# Substitutions in a minibinder against a Nocardiopsis acetyltransferase family protein

The target, an acetyltransferase family protein from Nocardiopsis: MAGRPRIRERTDEDLDELGTILTRVHAEDGYPVEGVASPRAWLTDPGFLRSWVAERDGVLLGQVSLADPEGAETIALWRERTERDIDEVAVLARLFVSPEARGLGTGEALTRAVMEHAREHDTALVLDVMAKDRAAIRLYERLGWERLGDIVHAFDGYPGAPAHCYAWTSSTT

The starting design, a 63-residue minibinder: MSLAFFERRLRKIEEKLNAAESEEERERKIEAIRRLVGHFSDNIGVDVERDENGEFRPYLYLK

Backbone model:
């Protein structure tokens, strides 16, 4: 009971607290690799279809977004490997968890919320994850996501970073 | 998802639907429209039907 976060849809009132959490995550873990110059802009891209937060006792523990696939680097791999159109897939993006919320299953709860939404809407999912983020990789593989391949995640003015690409559909689990 | 983004994305799928050359591809684009509407709102449904000029159009409704 006490260790289970509540998952709900994000509201605009969550954004300041999420920005503070994101800044701390970056300071401790190096995510996002491109930095956090504008946390609000990073969290509110117009292509984010839906977003969820994890909370406990009114305190935010983390968040995740479902994003439109247009422009995502993983889409070339998706189309090559599945021979399916980008209109059949969405992206799990922007998953992060407060350092204080580690060990509570928060990342899993957030990931499962996106997967359930995708199942309800007959939508496949893809994501990319930094190769160094072993905990997230273990989580996705445990949840039945399948590896599509690897990319180098490029950022303006920053050397690219290696990432692994994964896909999931409800029909495979 | 913003209304402006939703409308732009819906228009792109609608264009693909009307350019489709097979019934299978048309069915896939109709389903893509339904999925997009579902991501936009739990309370909005869509019917996809031909208009008076024979063009497929999405018709949104409150559930």
């Amino acid at each position: 009971m006490a260790g289970r976060p509540r998952i709900r849809e994000r509201t605009d009132e969550d954004l300041d607290e999420l920005g503070t959490i994101l800044t701390r995550v970056h300071a401790e873990d190096g995510y996002p690799v491109e930095g956090v110059a504008s946390p609000r802009a990073w969290l509110t891209d117009p292509g984010f279809l839906r977003s969820w937060v994890a909370e406990r006792d009114g305190v935010l523990l983390g968040q995740v977004s479902l994003a439109d696939p247009e422009g995502a680097e993983t889409i070339a791999l998706w189309r090559e490997r599945t021979e399916r159109d980008i209109d059949e897939v969405a992206v799990l993006a922007r998953l992060f968890v407060s350092p204080e919320a580690r060990g509570l299953g928060t990342g899993e709860a957030l990931t499962r919320a996106v997967m359930e939404h995708a199942r309800e809407h007959d939508t496949a999912l893809v994501l990319d994850v930094m190769a160094k983020d072993r905990a997230a990789i273990r989580l996705y593989e445990r949840l039945g996501w399948e590896r599509l391949g690897d990319i180098v995640h490029a950022f303006d003015g920053y050397p690219g970073a290696p990432a692994h690409c994964y896909a999931w559909t409800s029909s495979t689990t | 998802m913003s209304l402006a983004f939703f409308e732009r994305r819906l228009r792109k799928i609608e264009e693909k639907l009307n350019a489709a050359e097979s019934e299978e591809e048309r069915e896939r684009k109709i389903e893509a429209i339904r999925r997009l509407v579902g991501h936009f709102s739990d309370n909005i449904g869509v019917d996809v039907e031909r208009d008076e000029n024979g063009e497929f159009r999405p018709y949104l409704y409150l559930k």

The site combined an acidic stretch of the target (D68, E70, D85 and D87) with a largely nonpolar patch running from P46 to L49, followed by the basic R50. Target L66, H117, H121 and T123 offered further packing and hydrogen bonds. The binder met this surface with its N-terminus and two helices, the first mainly along target P46, G47, D68 and E70, and the second reaching from D87 to R50.

All structures and binding outcomes here were computed, and none was measured. Each candidate was made from the best design so far, called the working design, and compared with it.

## 1. G38D

The G38D candidate was predicted to bind more loosely than the working design. Binder G38, in helix 2, hydrogen-bonded to target R50 through its backbone. Aspartate kept that bond and added a salt bridge to R50 and a hydrogen bond to target H121. Other contacts shifted, however: binder S2 and R9 gained some, while M1 lost its backbone bond to target L49, and A32 and R35 lost packing against target D87 and E88. The larger side chain may have disturbed how the helix sat. Glycine was kept.

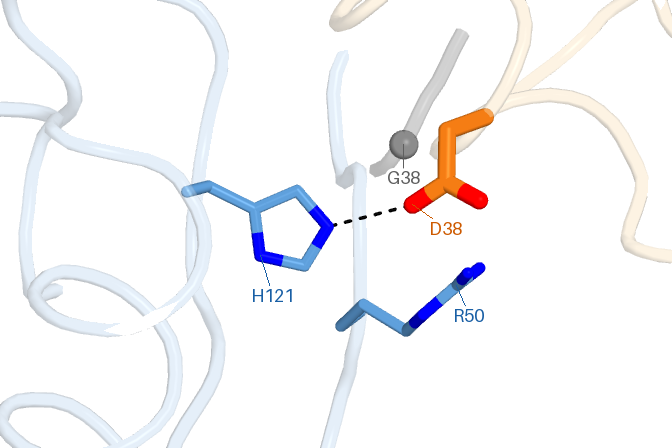
Binder G38D beside target R50 and H121, with the old side chain in gray, the new one in orange and target residues in blue. Throughout, dashed lines are the polar contacts of just the one model drawn; the description keeps to bonds found in a majority of the models.

## 2. F5Q

The F5Q mutant looked like a step backward in the predictions. Binder F5, in helix 1, had laid its ring against target P46, G47 and D68. With glutamine, the binder could not be placed reliably. A flexible polar side chain probably made a poor replacement for a broad, flat ring, and the substitution was dropped.

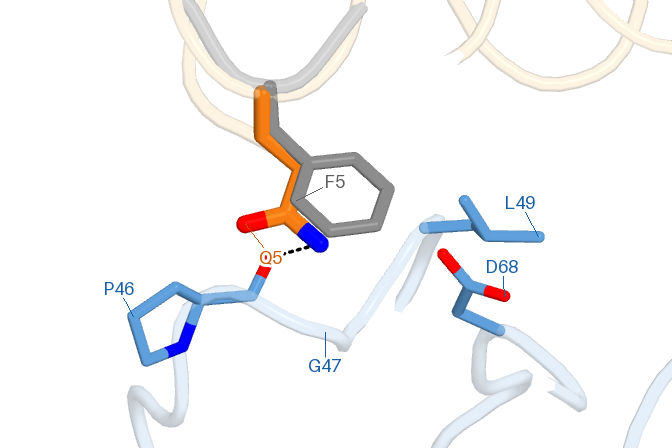
Binder F5Q with target P46, G47, L49 and D68.

## 3. S2T and F5Y

The variant carrying S2T and F5Y was computed to be a better binder than the working design. In the binder's N-terminal loop, S2 had only grazed target P46, whereas threonine, with its extra methyl group, packed against it. Tyrosine preserved the ring contacts at position 5 and added a hydrogen bond to target D68. Either change could have supplied the gain, and both were carried forward.

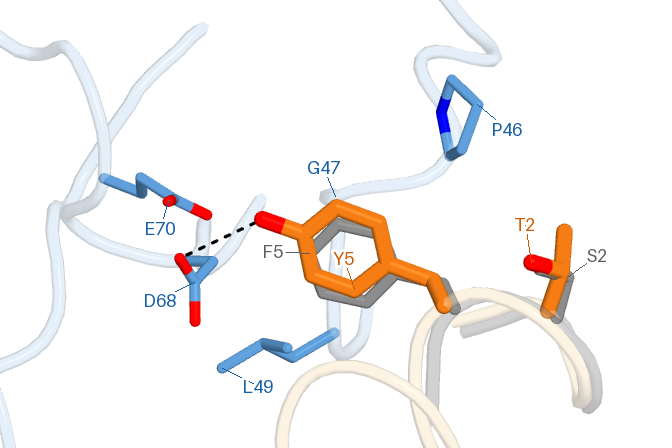
Binder S2T and F5Y with target P46, G47, L49, D68 and E70.

## 4. F40L

With F40L, the modelled binder outperformed the working design. Phenylalanine at this helix 2 position had brushed target R50, and leucine lay only lightly against L49 and R50. The clearer changes were elsewhere: binder M1 gained packing against target G47, T2 a backbone hydrogen bond to target P46, and R9 packing against target E70, although M1 lost its backbone bond to L49. The smaller side chain may have let the whole binder settle differently. F40L joined the working design.

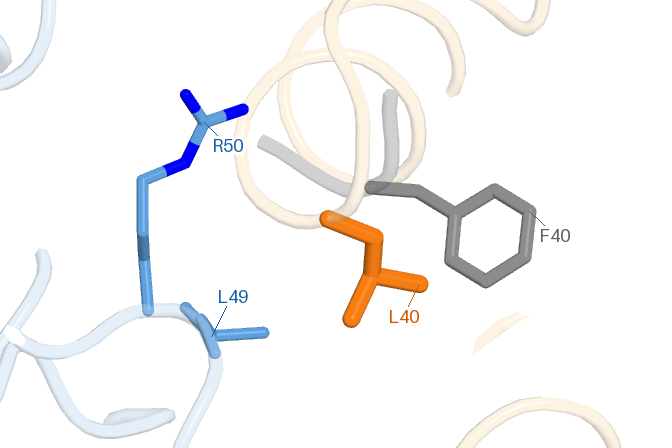
Binder F40L with target L49 and R50.

## 5. R9A and D42R

Together, R9A and D42R gave much looser predicted binding. Binder R9, in helix 1, had formed salt bridges with target D68 and D87 and packed against D68 and E70. Binder D42, in the loop after helix 2, had paired with target R50, despite lying near the like-charged target E9. The candidate had no dependable bound arrangement. Losing the arginine and placing a positive charge near R50 could each have hurt, and neither substitution was kept.

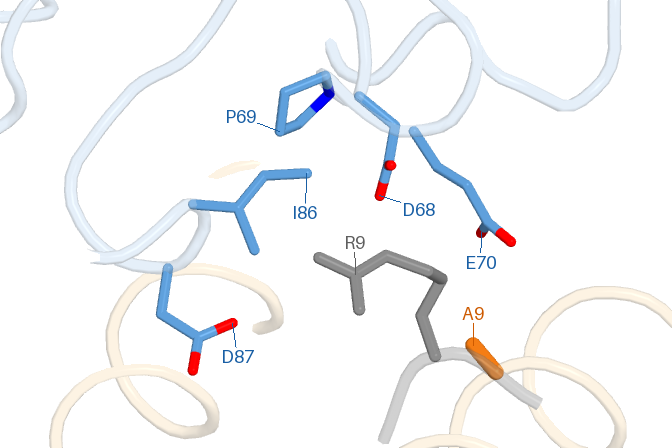
Binder R9A with target D68, P69, E70, I86 and D87.

## 6. K29S

The K29S mutant looked like a setback for predicted binding. From helix 2, binder K29 had made salt bridges to target D85 and D87. Serine, short and uncharged, held no stable contact, and the contacts that binder M1, T2 and R9 had gained with F40L also disappeared. This acidic pair seemed to favor a long, positive partner, so lysine stayed.

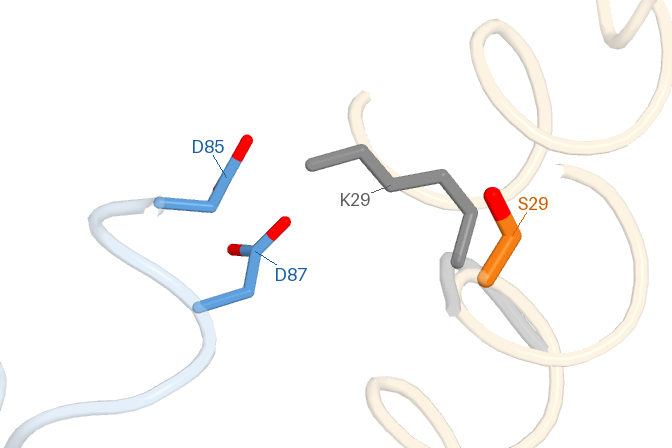
Binder K29S with target D85 and D87.

## 7. M1Q

The M1Q variant was predicted to be about as good a binder as the working design. Binder M1 had rested against target G47, L49 and D68 and made a backbone hydrogen bond to F48. Glutamine only skimmed target P46, and binder T2 lost its backbone bond there. Meanwhile, binder F6 came into contact with target G47, F48 and L49, perhaps compensating by covering much the same patch. With no advantage to the change, methionine remained.

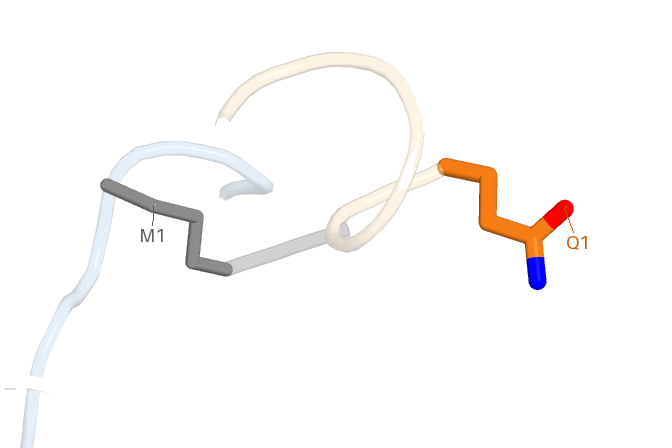
Binder M1Q, with the old binder laid onto the new pose and no target residue near enough to draw.

## 8. Y5S and D42P

With Y5S and D42P, the modelled binder fell far short of the working design, and no trustworthy placement emerged. Serine removed the binder ring that had covered target P46 and G47 and held a hydroxyl out to D68. Proline removed the charge that had paired with target R50, and may also have constrained the binder's loop. The effects could not be separated, and both substitutions were discarded.

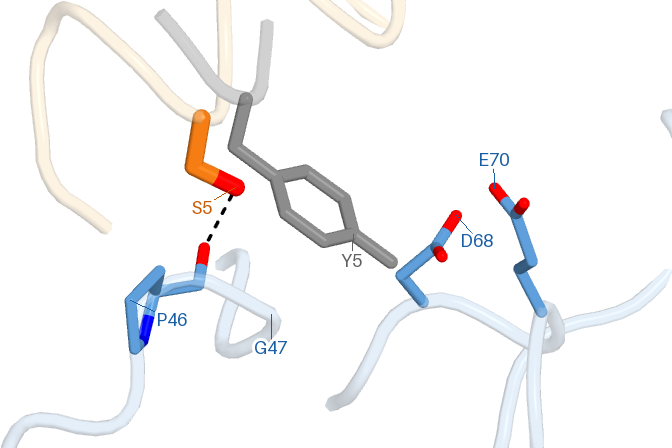
Binder Y5S with target P46, G47, D68 and E70.

## 9. R9N and L40V

The R9N and L40V candidate was expected to bind far more loosely. Asparagine, shorter than arginine and neutral, lost the salt bridges to target D68 and D87 and found no lasting replacement. Valine packed against target L49, as binder Y5 and L36 now did too, but the binder's N-terminus lost its backbone bonds to target P46 and F48. The extra nonpolar contact apparently could not offset these losses. Binder R9 and L40 were retained.

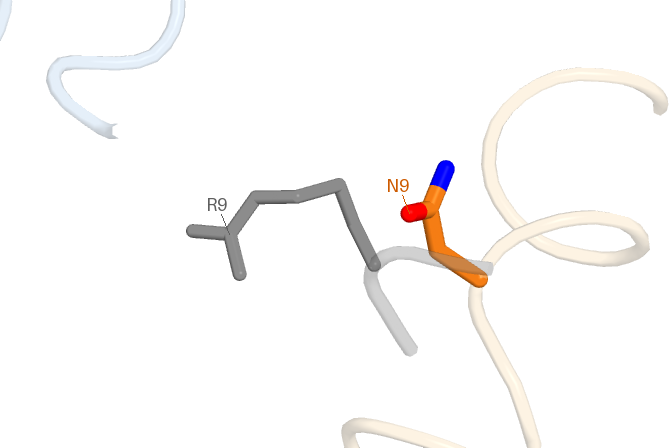
Binder R9N, with the old binder laid onto the new pose and no target residue close enough to show.

## 10. Y5A

The Y5A mutant looked like a step backward in computed binding. Alanine still touched target P46 but gave up the packing against G47 and D68 and the hydrogen bond to D68. Binder R9 also stopped packing against target E70. Like F5Q, this single substitution suggested that position 5 benefited from an aromatic ring, and tyrosine stayed.

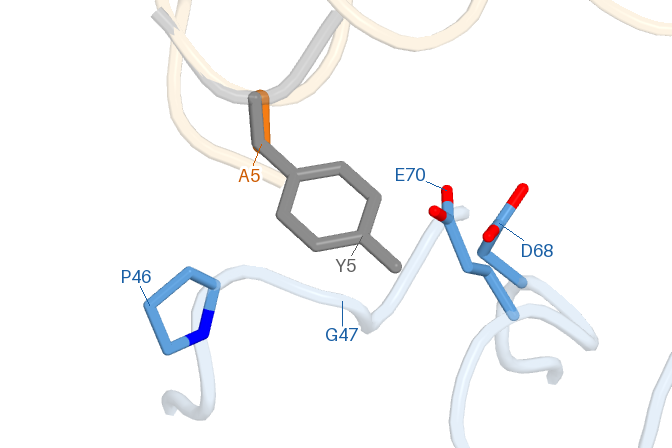
Binder Y5A with target P46, G47, D68 and E70.

## 11. Y5R and R9Q

The variant with Y5R and R9Q was predicted to be a much worse binder. Arginine at binder position 5 formed a salt bridge with target D68 but lost the ring's packing. Glutamine at position 9 made only glancing contact with target D68 and E70, and the link to D87 was gone. Helix 1 kept its net charge, which suggested that the placement and shape of its side chains mattered too. Neither change was adopted.

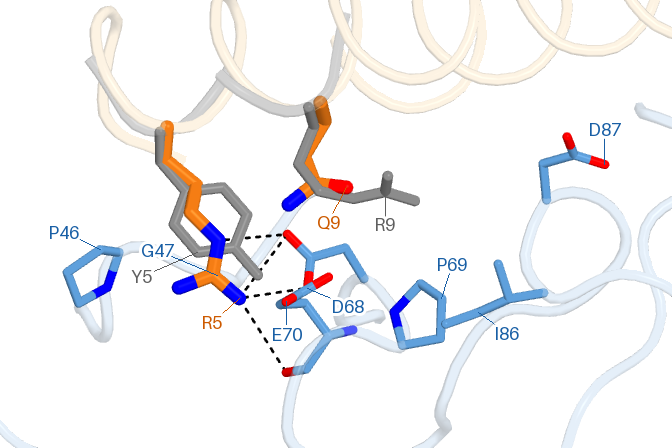
Binder Y5R and R9Q with target P46, G47, D68, P69, E70, I86 and D87.

## 12. Y5S and L40F

With Y5S and L40F, the binder greatly underperformed the working design in the predictions. Serine kept only a faint contact with target P46 in place of tyrosine's packing and hydrogen bond, and the restored phenylalanine just reached target R50. Binder R9 picked up contacts with target P46 and L49, while the N-terminal backbone bonds rearranged. Losing the ring probably compounded the cost of undoing F40L. The pair was set aside.

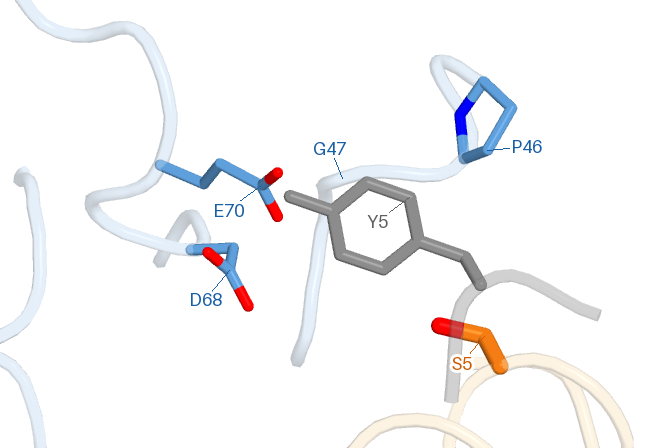
Binder Y5S with target P46, G47, D68 and E70.

## 13. A4P and E21R

The mutant carrying A4P and E21R looked like an improvement in predicted binding. Binder position 4 lay near the start of helix 1 and position 21 in the loop between the helices. Neither held a consistent target contact before or after, so the contacts did not explain the result. Proline can suit the first turn of a helix, and a more positive binder might suit an acidic site, but both ideas were conjecture. Both substitutions entered the working design.

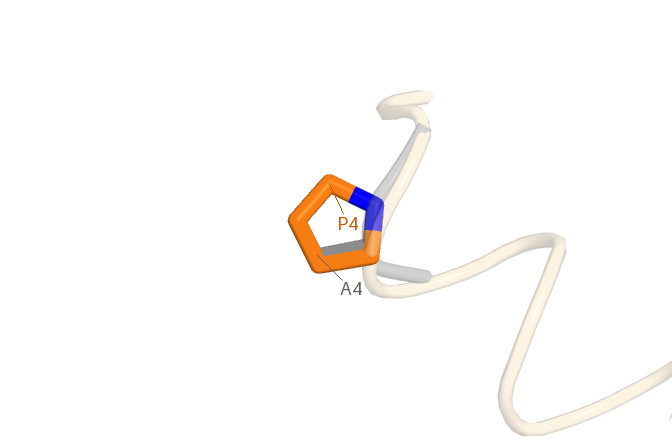
Binder A4P, with no target residue near enough to draw.

## 14. R8V

The R8V candidate was computed to bind less tightly. Binder R8, in helix 1, had formed a salt bridge with target E70. Valine made no stable contact, and neighboring R9 lost its packing against E70 as well. The missing charge was the likeliest cause, though valine's branched side chain also suits helices less well. Arginine was kept.

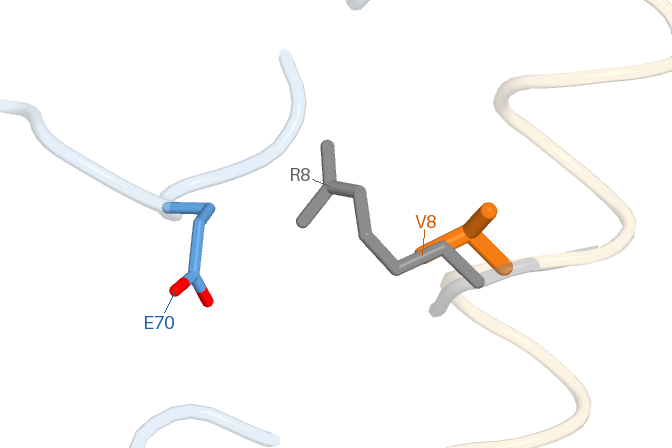
Binder R8V with target E70.

## 15. L40W

The L40W variant was a worse binder in the predictions. In the working design, binder L40 by now packed against target L49. Tryptophan lost that contact and only brushed target R50, while binder M1 came away from target G47. Together with the earlier gain from replacing phenylalanine, this suggested that bulky aromatic rings fitted poorly here. Leucine remained.

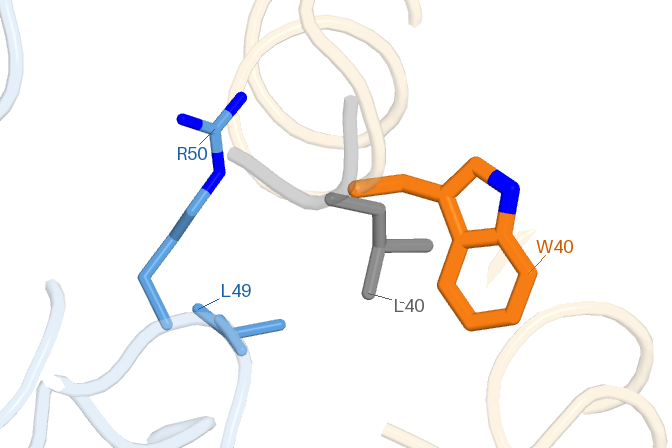
Binder L40W with target L49 and R50.

## 16. Y5F and L40F

With Y5F and L40F, the modelled binder underperformed by a wide margin. Binder F5 kept the packing against target P46, G47 and D68 but could not hydrogen-bond to D68, and F40 lost leucine's contact with target L49. Binder M1 also lost packing against G47 and D68, and A32 against target D87. The large drop was consistent with a role for the tyrosine hydroxyl, although this pair did not isolate it. Neither reversion was kept.

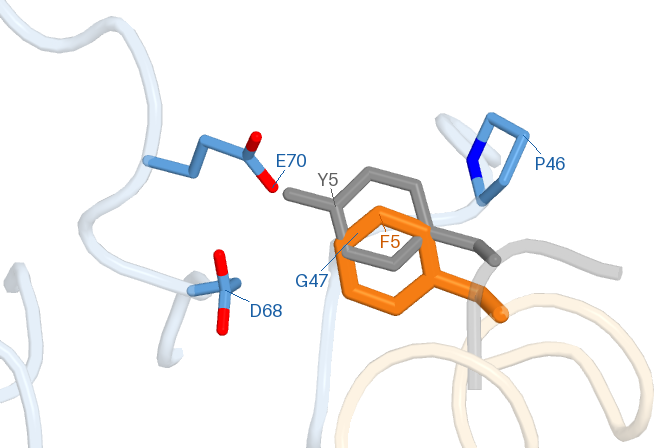
Binder Y5F with target P46, G47, D68 and E70.

## 17. R35E

The R35E candidate was predicted to bind far more weakly. Binder R35, in helix 2, had hydrogen-bonded to the backbone of target D87 and lain against H121 and T123. With glutamate, the binder's position became uncertain. A carboxylate cannot donate that hydrogen bond, and it was probably repelled by target D87, E88 and D122. The substitution was dropped.

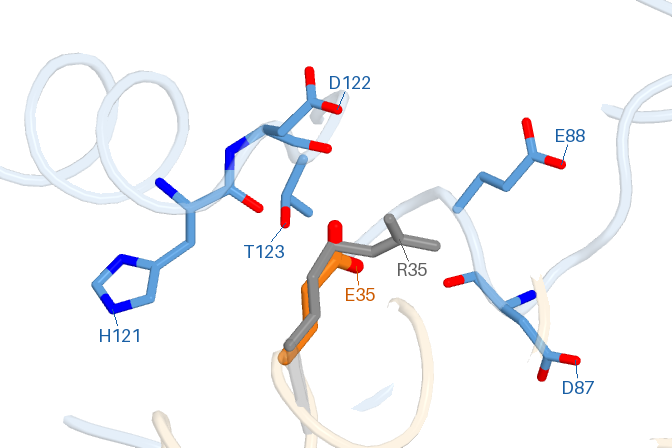
Binder R35E, laid onto the earlier design's pose, with target D87, E88, H121, D122 and T123.

## 18. R35G

The R35G mutant looked like a large step backward in computed binding, again without a reliable placement. Glycine introduced no negative charge, so repulsion alone could not account for both results at this binder position. Arginine's hydrogen bond to target D87 and packing against H121 and T123 probably mattered in themselves, though glycine may also have weakened the helix. R35 stayed.

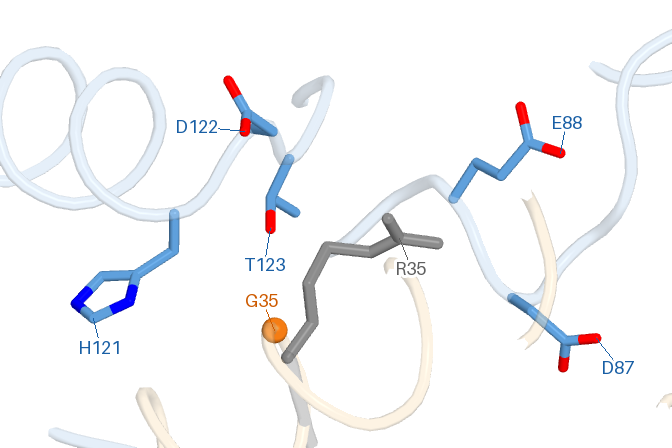
Binder R35G with target D87, E88, H121, D122 and T123.

## 19. R9K and I13N

The variant with R9K and I13N was expected to be a far worse binder. In helix 1, binder R9 had bridged target D68 and D87, while I13 packed against D87. No convincing bound arrangement was found for the candidate. Lysine kept the charge but lacked arginine's broad hydrogen-bonding group, and asparagine replaced a nonpolar side chain with a polar one. Either could have been responsible, and neither was carried forward.

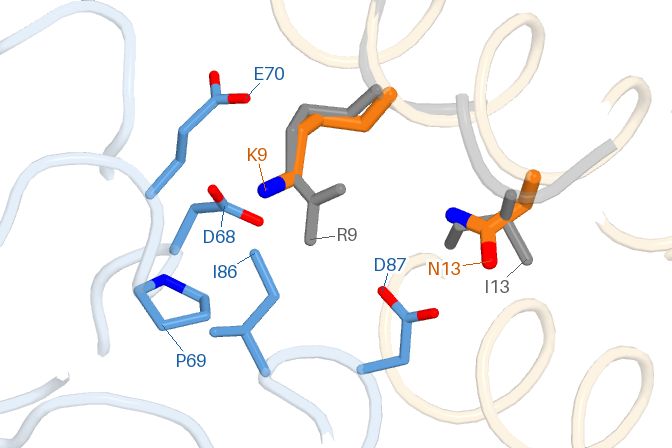
Binder R9K and I13N, laid onto the earlier design's pose, with target D68, P69, E70, I86 and D87.

## The final design and what the target favored

The best design overall was candidate 13, which carried S2T, A4P, F5Y, E21R and F40L. It was predicted to bind far better than the starting design, with a confidently modelled interface.

Its sequence: MTLPYFERRLRKIEEKLNAARSEEERERKIEAIRRLVGHLSDNIGVDVERDENGEFRPYLYLK

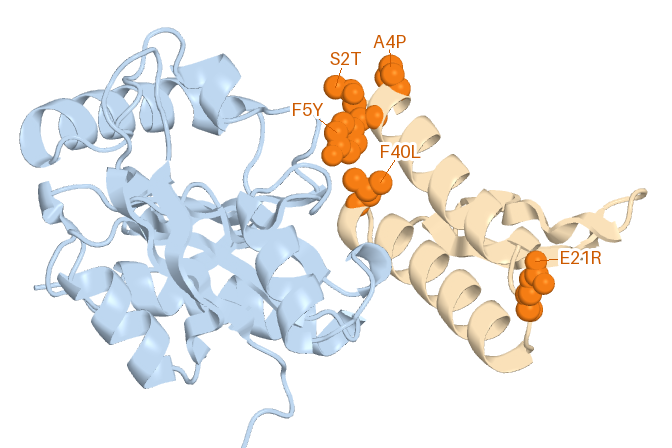
The whole final complex, with the target in pale blue, the binder in pale orange and the side chains that differ from the start as orange spheres.

The predictions favored long, positive binder side chains facing the target's acidic residues: R8 at target E70, K29 at D85 and D87, and R35 at the D87 backbone. Replacing any of these alone weakened predicted binding, most severely at R35. Binder R9, spanning target D68 and D87, also appeared important, although it was only changed alongside other residues. Binder K12 and K16 added salt bridges, and H39 sat among target L49, L66, H121 and T123, but these three were never varied.

Packing preferences depended on position. At binder position 5, the predictions favored an aromatic ring over target P46 and G47, probably best supplied by tyrosine with its hydrogen bond to D68. At position 40, beside target L49, they favored leucine over phenylalanine or tryptophan, while position 1 tolerated glutamine. They argued against removing the ring at position 5, stripping or reversing the interface's positive charges, and replacing binder G38 with aspartate, even though that created a new salt bridge.